A glutamate near the end of a helix sits in the middle of this site on ArsR, a regulatory protein from Fluviicola, flanked by other acidic residues and hydrophobic patches. The binder is an antibody Fv. Structures and outcomes here reflect how a prediction model sees the interface, and none is measured in a lab.

Target: MGAIKFANYPQTQIRKSDVARAVSVPARITILKEIIAEGRTNGLYLTEVLRLSQPTIHHHLMVLKSSGLIKGDYFEESYFWYLNSECENELNAISWFLED

Starting antibody: VH: EVQLQESGPSLVKPSQTLSLTCSVTGDFVFFMEWSWIRKFPGNKLEYMGYIGFFKRHYYHPSLKSRISITRDTSKNQHYLQLSSVTTEDTATYYCANYSLSYWGEGTLVTVSA VL: DIVLTQSPATLSVTPGDSVSLSCRASQSGGIQLHWYQQKSHESPRLLIKYTSIRYSGIPSRFSGSGSGTDFTLSINSVETEDFGMYFCQQYEKKLSTFGGGTKLEIK

Co-folded model of the target and the binder:
Amino acid sequence: MGAIKFANYPQTQIRKSDVARAVSVPARITILKEIIAEGRTNGLYLTEVLRLSQPTIHHHLMVLKSSGLIKGDYFEESYFWYLNSECENELNAISWFLED
Amino acid sequence: EVQLQESGPSLVKPSQTLSLTCSVTGDFVFFMEWSWIRKFPGNKLEYMGYIGFFKRHYYHPSLKSRISITRDTSKNQHYLQLSSVTTEDTATYYCANYSLSYWGEGTLVTVSA
Amino acid sequence: DIVLTQSPATLSVTPGDSVSLSCRASQSGGIQLHWYQQKSHESPRLLIKYTSIRYSGIPSRFSGSGSGTDFTLSINSVETEDFGMYFCQQYEKKLSTFGGGTKLEIK
Repeated sequence: MGAIKFANYPQTQIRKSDVARAVSVPARITILKEIIAEGRTNGLYLTEVLRLSQPTIHHHLMVLKSSGLIKGDYFEESYFWYLNSECENELNAISWFLED
Repeated sequence: EVQLQESGPSLVKPSQTLSLTCSVTGDFVFFMEWSWIRKFPGNKLEYMGYIGFFKRHYYHPSLKSRISITRDTSKNQHYLQLSSVTTEDTATYYCANYSLSYWGEGTLVTVSA
Repeated sequence: DIVLTQSPATLSVTPGDSVSLSCRASQSGGIQLHWYQQKSHESPRLLIKYTSIRYSGIPSRFSGSGSGTDFTLSINSVETEDFGMYFCQQYEKKLSTFGGGTKLEIK
């Protein structure tokens, strides 16, 4: 149930806002760069690399997932995160944040 | 799981252009970025440069005037061209991903008259 | 330009020995140092990322440590399959640089 007082924005603006939010903190930029470098990642590895708690990493992964930039699935009984191949345009739009 | 394989001529004459292809297979490779590295006689490794998914590239300054790295994402291939070669370019050439965690098998290229 | 200096150049050991290989950076640079193994006629193999994180599939006898400009790869109880070249590598400012290598050979 949404709040009646909030404006009803077009879905395209909501999607663009979600993508912008995805790259609004350094941790999520680092996660995306790690996925680009390796093809996929997992939460335990990310806690080690970023030195953040598992709940914090999970939160960041959920923000990235809800933006549509990443997907998660089981592969050989382990859960992995990877870039959504259907979001090439969105990834290109944020490419400046992903460059060194 | 990700596999890379270099291909191209093993002998190139001085002043010619060395051209190599890297073919990539495996899962989750569409957005990856790709590097070229070479190993000289004497076990010295030199990072040559990379090409990013977003078509951005970086070349080692000493090679900048002679090197070109390009890619064809539809074929999962990327390419090295090194012009005006000399015998000092004799090396084993490797392709790899940007973070250097996946490497090709390497191909020896000899530059000789 | 960051220069990575590895020592010793050659280390001769008997299987079962424990060893440490050194890599020193010419500048302290916030330090994403990585370690690679290369055996004869093979491509380099990533062992350690980010100073101390073992890459997937790397045996626990390999470990990395260090900070600032001084980094170490340790191998507890060297096995016959471990002989070969070891390189450190640092990525910074779009330029990847490698150390000159340490050859680990059988005594």

Numbering runs sequentially along each chain. Antibody residues are marked heavy-chain or light-chain, and all others are the target's. Each candidate is built on, and compared with, the best design so far.

## Candidate 1

The swaps are heavy-chain phenylalanine 31 to leucine and arginine 56 to lysine, with light-chain glutamate 92 to valine and lysine 94 to threonine. The phenylalanine covers Leu83, Asn84, Ser85, Glu88 and Leu91, the arginine pairs with Glu99, and the lysine touches Asp100.

The candidate underperforms in silico. Leucine reaches only Leu83 and Leu91, and the salt bridge and Asp100 contact disappear. Any of these losses could contribute.

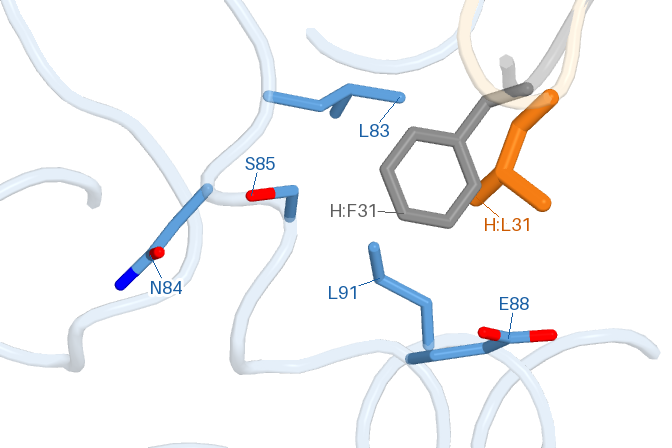
Heavy-chain phenylalanine 31 to leucine near Leu83 and Leu91, with the old side chain gray, the new orange and target residues blue. In every panel, a dashed line is a polar contact in that particular model; the text goes by what most predictions agree on, which may be fewer bonds.

## Candidate 2

Heavy-chain methionine 32, lying against Glu38 and Gly39 in CDR-H1, goes to alanine.

By the model, binding is less likely. Alanine only grazes Ile36 and Leu83, and is probably too short to fill the space.

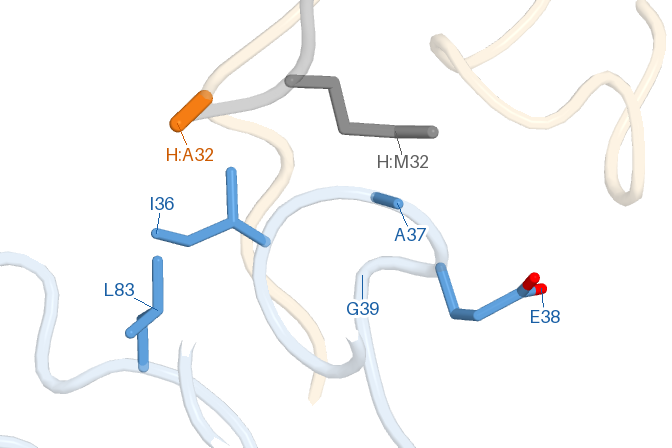
Heavy-chain methionine 32 to alanine near Glu38 and Gly39.

## Candidate 3

This candidate takes heavy-chain phenylalanine 31 to methionine, phenylalanine 54 to leucine, arginine 56 to valine and asparagine 97 to aspartate. Both rings touch Leu91, the arginine meets Glu99, and the asparagine hydrogen-bonds to Ala37's backbone.

The swaps are predicted to destabilize the complex severely. No reliable placement emerges, so contacts cannot explain why.

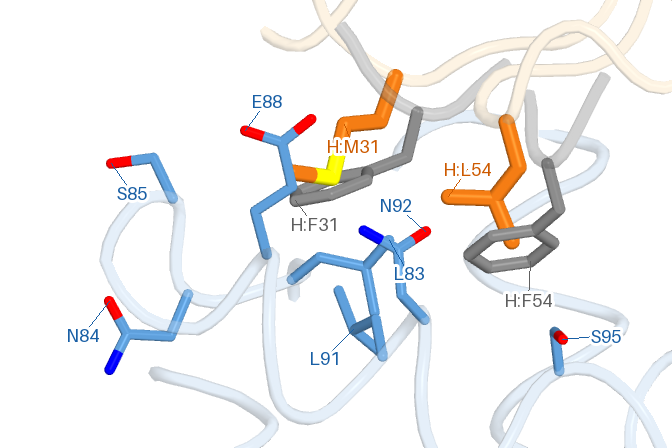
Heavy-chain phenylalanine 31 to methionine and phenylalanine 54 to leucine around Leu91.

## Candidate 4

The swaps are heavy-chain phenylalanine 31 to methionine, glutamate 33 to alanine, tyrosine 58 to alanine and serine 99 to glycine. The phenylalanine covers the Leu83 patch, the glutamate touches Ile36, the tyrosine has no steady partner, and the serine hydrogen-bonds to Glu38.

It outperforms in silico, and all these swaps carry forward. Methionine retains Leu83 and Leu91, while heavy-chain Ala33 and Gly99 form backbone-to-backbone hydrogen bonds with Ile36 and Ala37, respectively. Smaller side chains may allow a closer approach, though no swap is isolated.

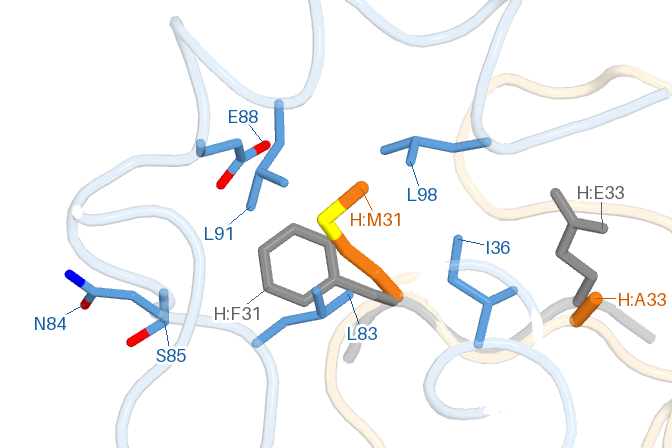
Heavy-chain phenylalanine 31 to methionine and glutamate 33 to alanine near Ile36, Leu83 and Leu91.

## Candidate 5

Heavy-chain valine 29 goes to leucine, light-chain tyrosine 55 to tryptophan and light-chain glutamate 92 to tyrosine. None currently has a steady contact.

This version is more likely to bind, by the model, and becomes the best design so far. Only the tryptophan engages, resting on Glu38 and Tyr45. Its broad ring plausibly helps, but the other swaps may too.

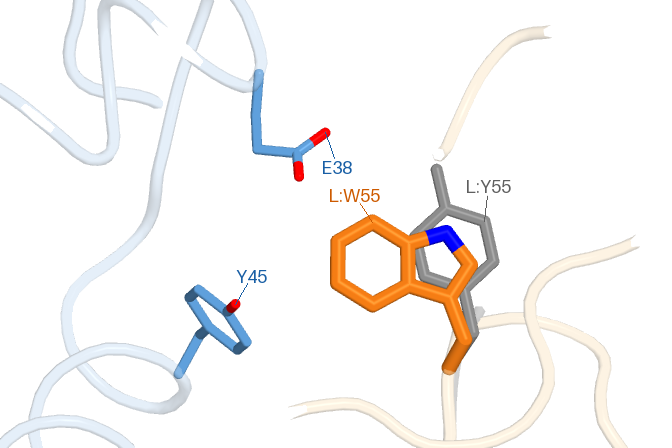
Light-chain tyrosine 55 to tryptophan beside Glu38 and Tyr45.

## Candidate 6

The swaps are heavy-chain phenylalanine 28 to histidine, methionine 31 to tryptophan, alanine 33 to leucine and phenylalanine 54 to asparagine. In order, the old residues touch the Phe75 patch, Leu83 and Leu91, Ile36 (faintly), and the Asn92 helix.

In silico, performance holds level, and nothing is adopted. Histidine keeps the same neighbors, leucine meets Ile36, tryptophan hydrogen-bonds to Glu88, and asparagine to Asn92. Polar bonds may offset lost packing.

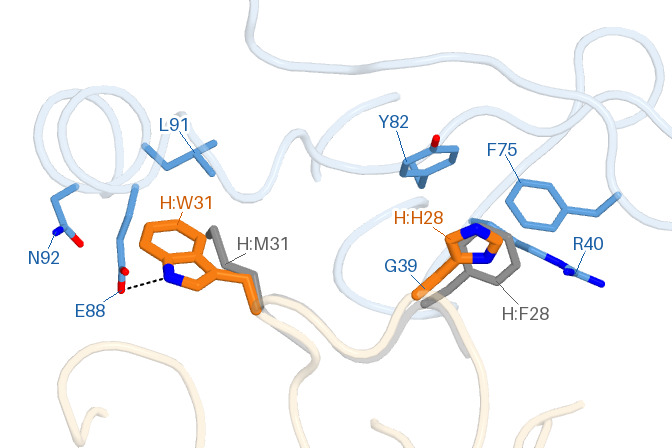
Heavy-chain methionine 31 to tryptophan and phenylalanine 28 to histidine near Phe75, Tyr82, Glu88 and Leu91.

## Candidate 7

Heavy-chain phenylalanine 30 goes to lysine, heavy-chain methionine 32 to alanine and light-chain tryptophan 55 to tyrosine. The phenylalanine covers the Leu83 patch, and the others touch Glu38.

Binding becomes much less likely, by the model. Lysine and tyrosine find no steady partner and alanine hardly reaches the surface, suggesting too much packing is lost.

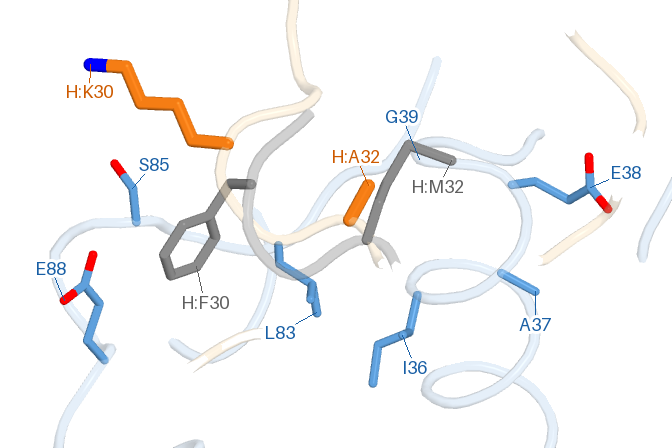
Heavy-chain phenylalanine 30 to lysine and methionine 32 to alanine near Glu38, Gly39 and Leu83.

## Candidate 8

This candidate takes heavy-chain phenylalanine 28 to methionine, asparagine 97 to tyrosine and glycine 99 to lysine. The phenylalanine lies on Gly39, Arg40, Phe75 and Tyr82. The others bond to Ala37's backbone, the asparagine also to Glu38.

It underperforms badly in silico. The model cannot place it confidently, so crowding in CDR-H3 is only a guess.

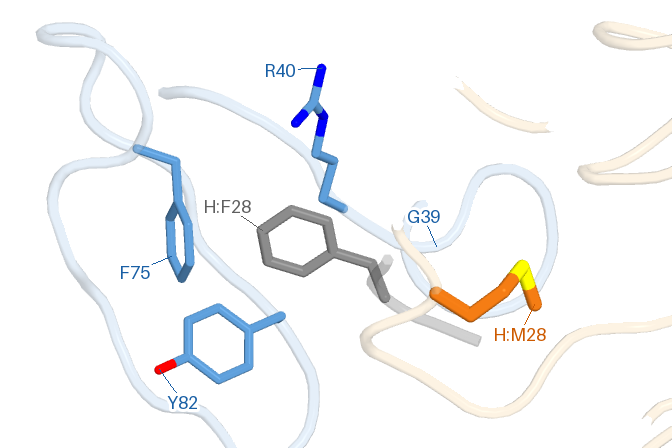
Heavy-chain phenylalanine 28 to methionine, overlaid on the earlier pose near Arg40, Phe75 and Tyr82.

## Candidate 9

Heavy-chain alanine 33, just brushing Ile36, goes to lysine.

Predicted stability is essentially unchanged, and alanine stays. Lysine rests on Ile36 while heavy-chain Met31 loses that contact, perhaps an even trade.

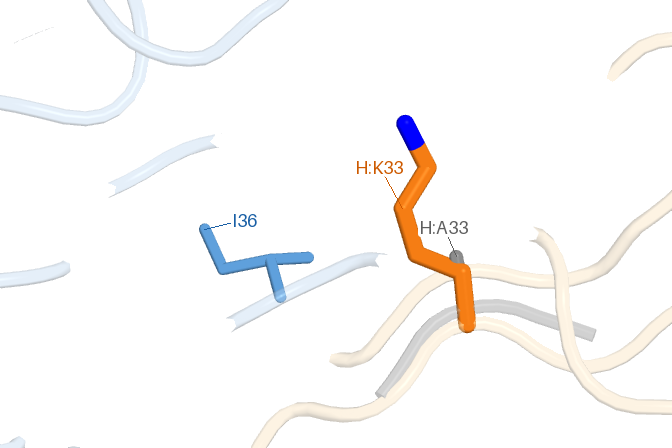
Heavy-chain alanine 33 to lysine beside Ile36.

## Candidate 10

Heavy-chain arginine 56 goes to asparagine. The arginine hydrogen-bonds to Ser95 and forms a salt bridge with Glu99.

Binding is about as likely, by the model, and arginine remains. Asparagine merely touches Glu99, so the bridge seems dispensable.

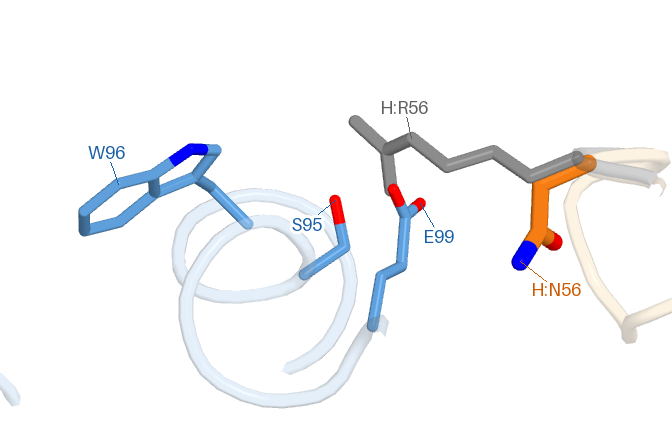
Heavy-chain arginine 56 to asparagine near Ser95 and Glu99.

## Candidate 11

The swaps are heavy-chain arginine 56 to proline, heavy-chain serine 101 to arginine and light-chain tyrosine 50 to arginine. The old residues bond to Ser95 and Glu99, to Glu38, and to Glu34, respectively.

A large destabilization is predicted. Light-chain Arg50 pairs with Glu34, but proline loses contact and heavy-chain Arg101 lands near Arg40, where like charges may repel.

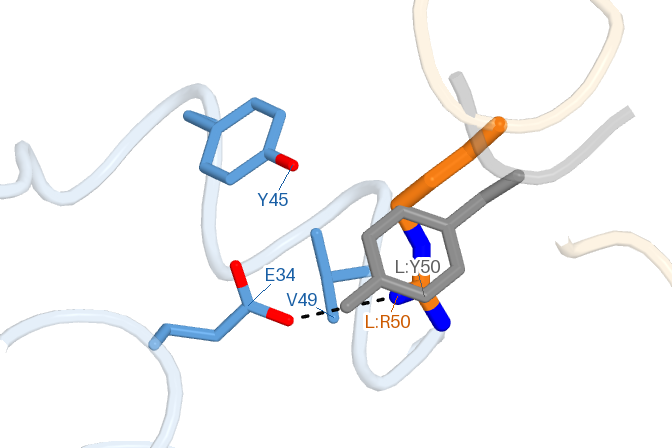
Light-chain tyrosine 50 to arginine near Glu34 and Val49.

## Candidate 12

Heavy-chain phenylalanine 53, touching Glu88 from CDR-H2, goes to leucine.

The swap is predicted to stabilize the complex and carries forward. Leucine settles on Ile36, probably a better hydrophobic match than a glutamate. Heavy-chain Phe30 also moves onto Gly39, Arg40 and Phe75, partly replacing heavy-chain Phe28.

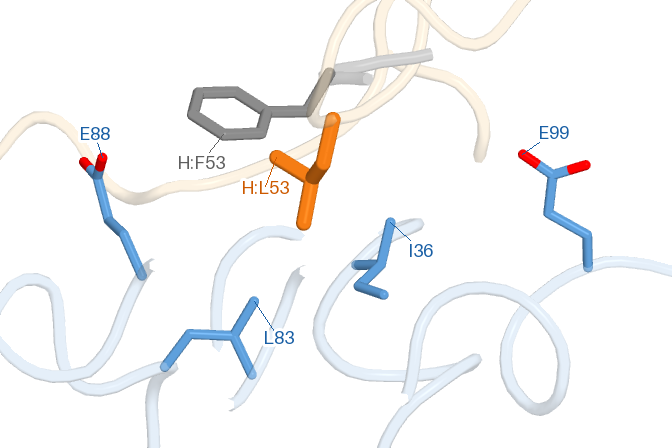
Heavy-chain phenylalanine 53 to leucine near Ile36 and Glu88.

## Candidate 13

Heavy-chain tyrosine 102, which skims Glu38, goes to phenylalanine.

The designs perform alike in silico, so tyrosine stays. Phenylalanine skims Glu38 too, suggesting the hydroxyl adds little.

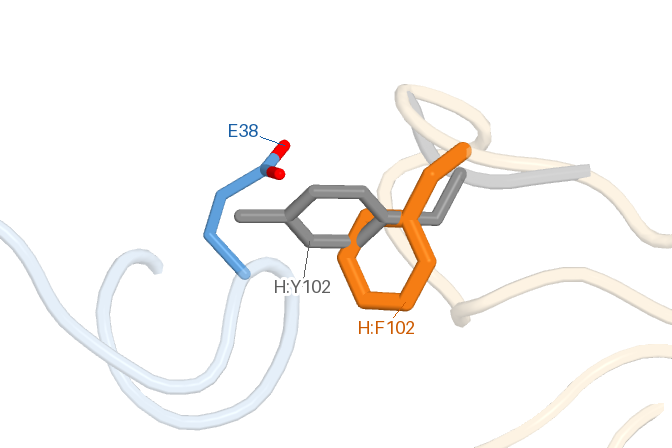
Heavy-chain tyrosine 102 to phenylalanine beside Glu38.

## Candidate 14

The swaps are heavy-chain phenylalanine 28 to tyrosine and serine 101 to glycine, with light-chain isoleucine 53 to aspartate and tryptophan 55 to glycine. The phenylalanine touches Phe75, the serine and tryptophan meet Glu38, and the isoleucine covers Tyr45, Glu48 and Val49.

By the model, it is far less likely to bind. The antibody shifts, and only the aspartate retains even faint contact. Lost packing and an acid near Glu48 are plausible causes.

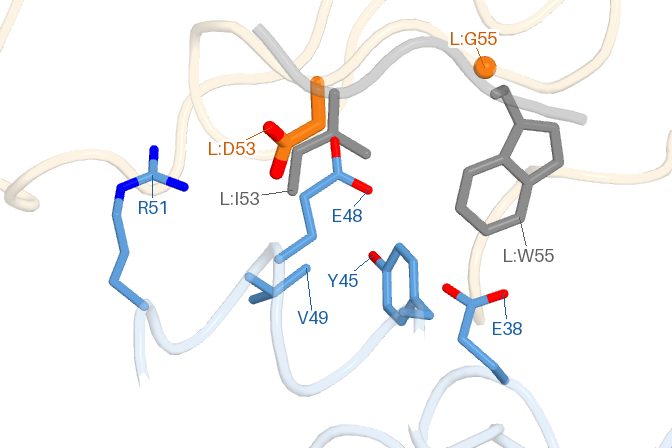
Light-chain isoleucine 53 to aspartate and tryptophan 55 to glycine near Glu38, Tyr45, Glu48 and Val49.

## Candidate 15

This candidate takes heavy-chain tyrosine 50 to histidine, leucine 53 to tryptophan and glycine 99 to tyrosine, plus light-chain lysine 94 to asparagine. The old tyrosine grazes Glu99, leucine touches Ile36, glycine bonds to Ala37, and lysine pairs with Glu99.

It underperforms by a wide margin in silico. The pose changes, tryptophan bonds to Glu88, and the salt bridge goes. Heavy-chain Tyr99 touches Ala37 without the backbone bond, possibly because of its bulk.

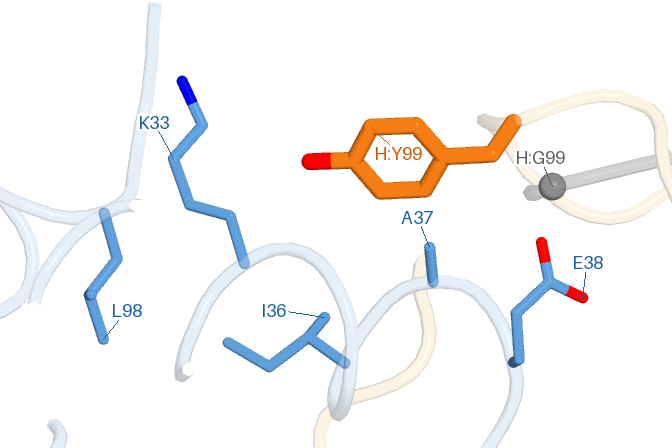
Heavy-chain glycine 99 to tyrosine near Ile36, Ala37 and Glu38.

## Candidate 16

Heavy-chain asparagine 97, hydrogen-bonded to Glu38 and Ala37's backbone, goes to isoleucine.

This lone swap is predicted to destabilize the complex greatly. Isoleucine makes no steady contact and the antibody repositions. The amide likely acts as an anchor, consistent with the aspartate and tyrosine candidates.

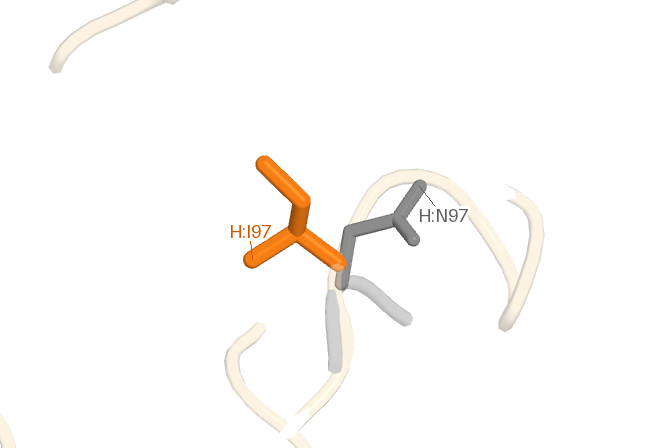
Heavy-chain asparagine 97 to isoleucine, with the old binder overlaid on the new pose and no target residue close enough to draw.

## Candidate 17

Heavy-chain phenylalanine 54 goes to leucine, heavy-chain tyrosine 102 to asparagine and light-chain lysine 49 to tyrosine. The phenylalanine covers Glu88, Leu91 and Asn92, the tyrosine skims Glu38, and the framework lysine forms a salt bridge with Glu38.

The model finds binding much less likely. Leucine keeps only Asn92, asparagine has no partner, and light-chain Tyr49 lies on Tyr45 and Val49. Losing the charge pair may matter, but that swap is not isolated.

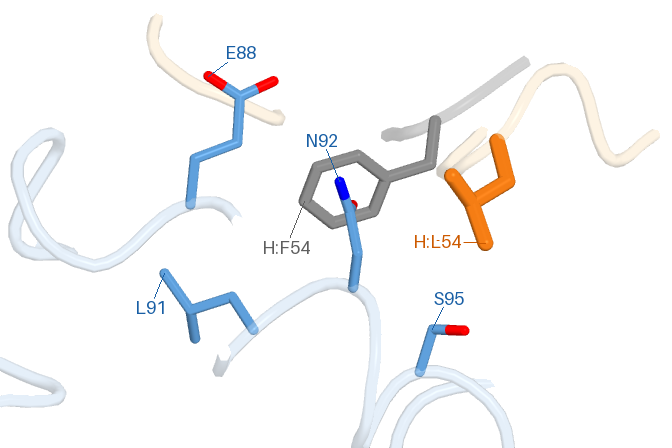
Heavy-chain phenylalanine 54 to leucine near Glu88, Leu91 and Asn92.

## What the predictions favor

The overall best is candidate 12, which includes the swaps from candidates 4 and 5. It far outperforms the starting design in silico and has a confidently modelled interface.

Final antibody: VH: EVQLQESGPSLVKPSQTLSLTCSVTGDFLFMMAWSWIRKFPGNKLEYMGYIGLFKRHAYHPSLKSRISITRDTSKNQHYLQLSSVTTEDTATYYCANYGLSYWGEGTLVTVSA VL: DIVLTQSPATLSVTPGDSVSLSCRASQSGGIQLHWYQQKSHESPRLLIKYTSIRWSGIPSRFSGSGSGTDFTLSINSVETEDFGMYFCQQYYKKLSTFGGGTKLEIK

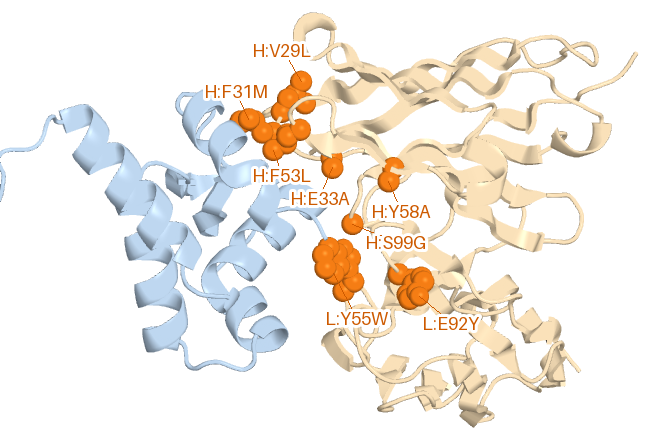
The final complex, with the target pale blue, the antibody pale orange and side chains differing from the start as orange spheres.

The predictions favor a close polar fit around Ala37 and Glu38, with hydrophobic packing on either side. Single swaps support heavy-chain Asn97 for hydrogen bonding, heavy-chain Met32 for filling space, and heavy-chain Leu53 against Ile36.

Combined swaps suggest keeping heavy-chain Gly99 small, with heavy-chain Ser101 and light-chain Lys49 partnering Glu38. They also favor heavy-chain Phe30 by Phe75, and light-chain Ile53 and Trp55 over Tyr45. Heavy-chain positions 33, 56 and 102 tolerate some change.

The predictions argue against bulky replacements at heavy-chain positions 97 and 99, stripping away hydrophobic contacts, and placing like charges beside Arg40 or Glu48.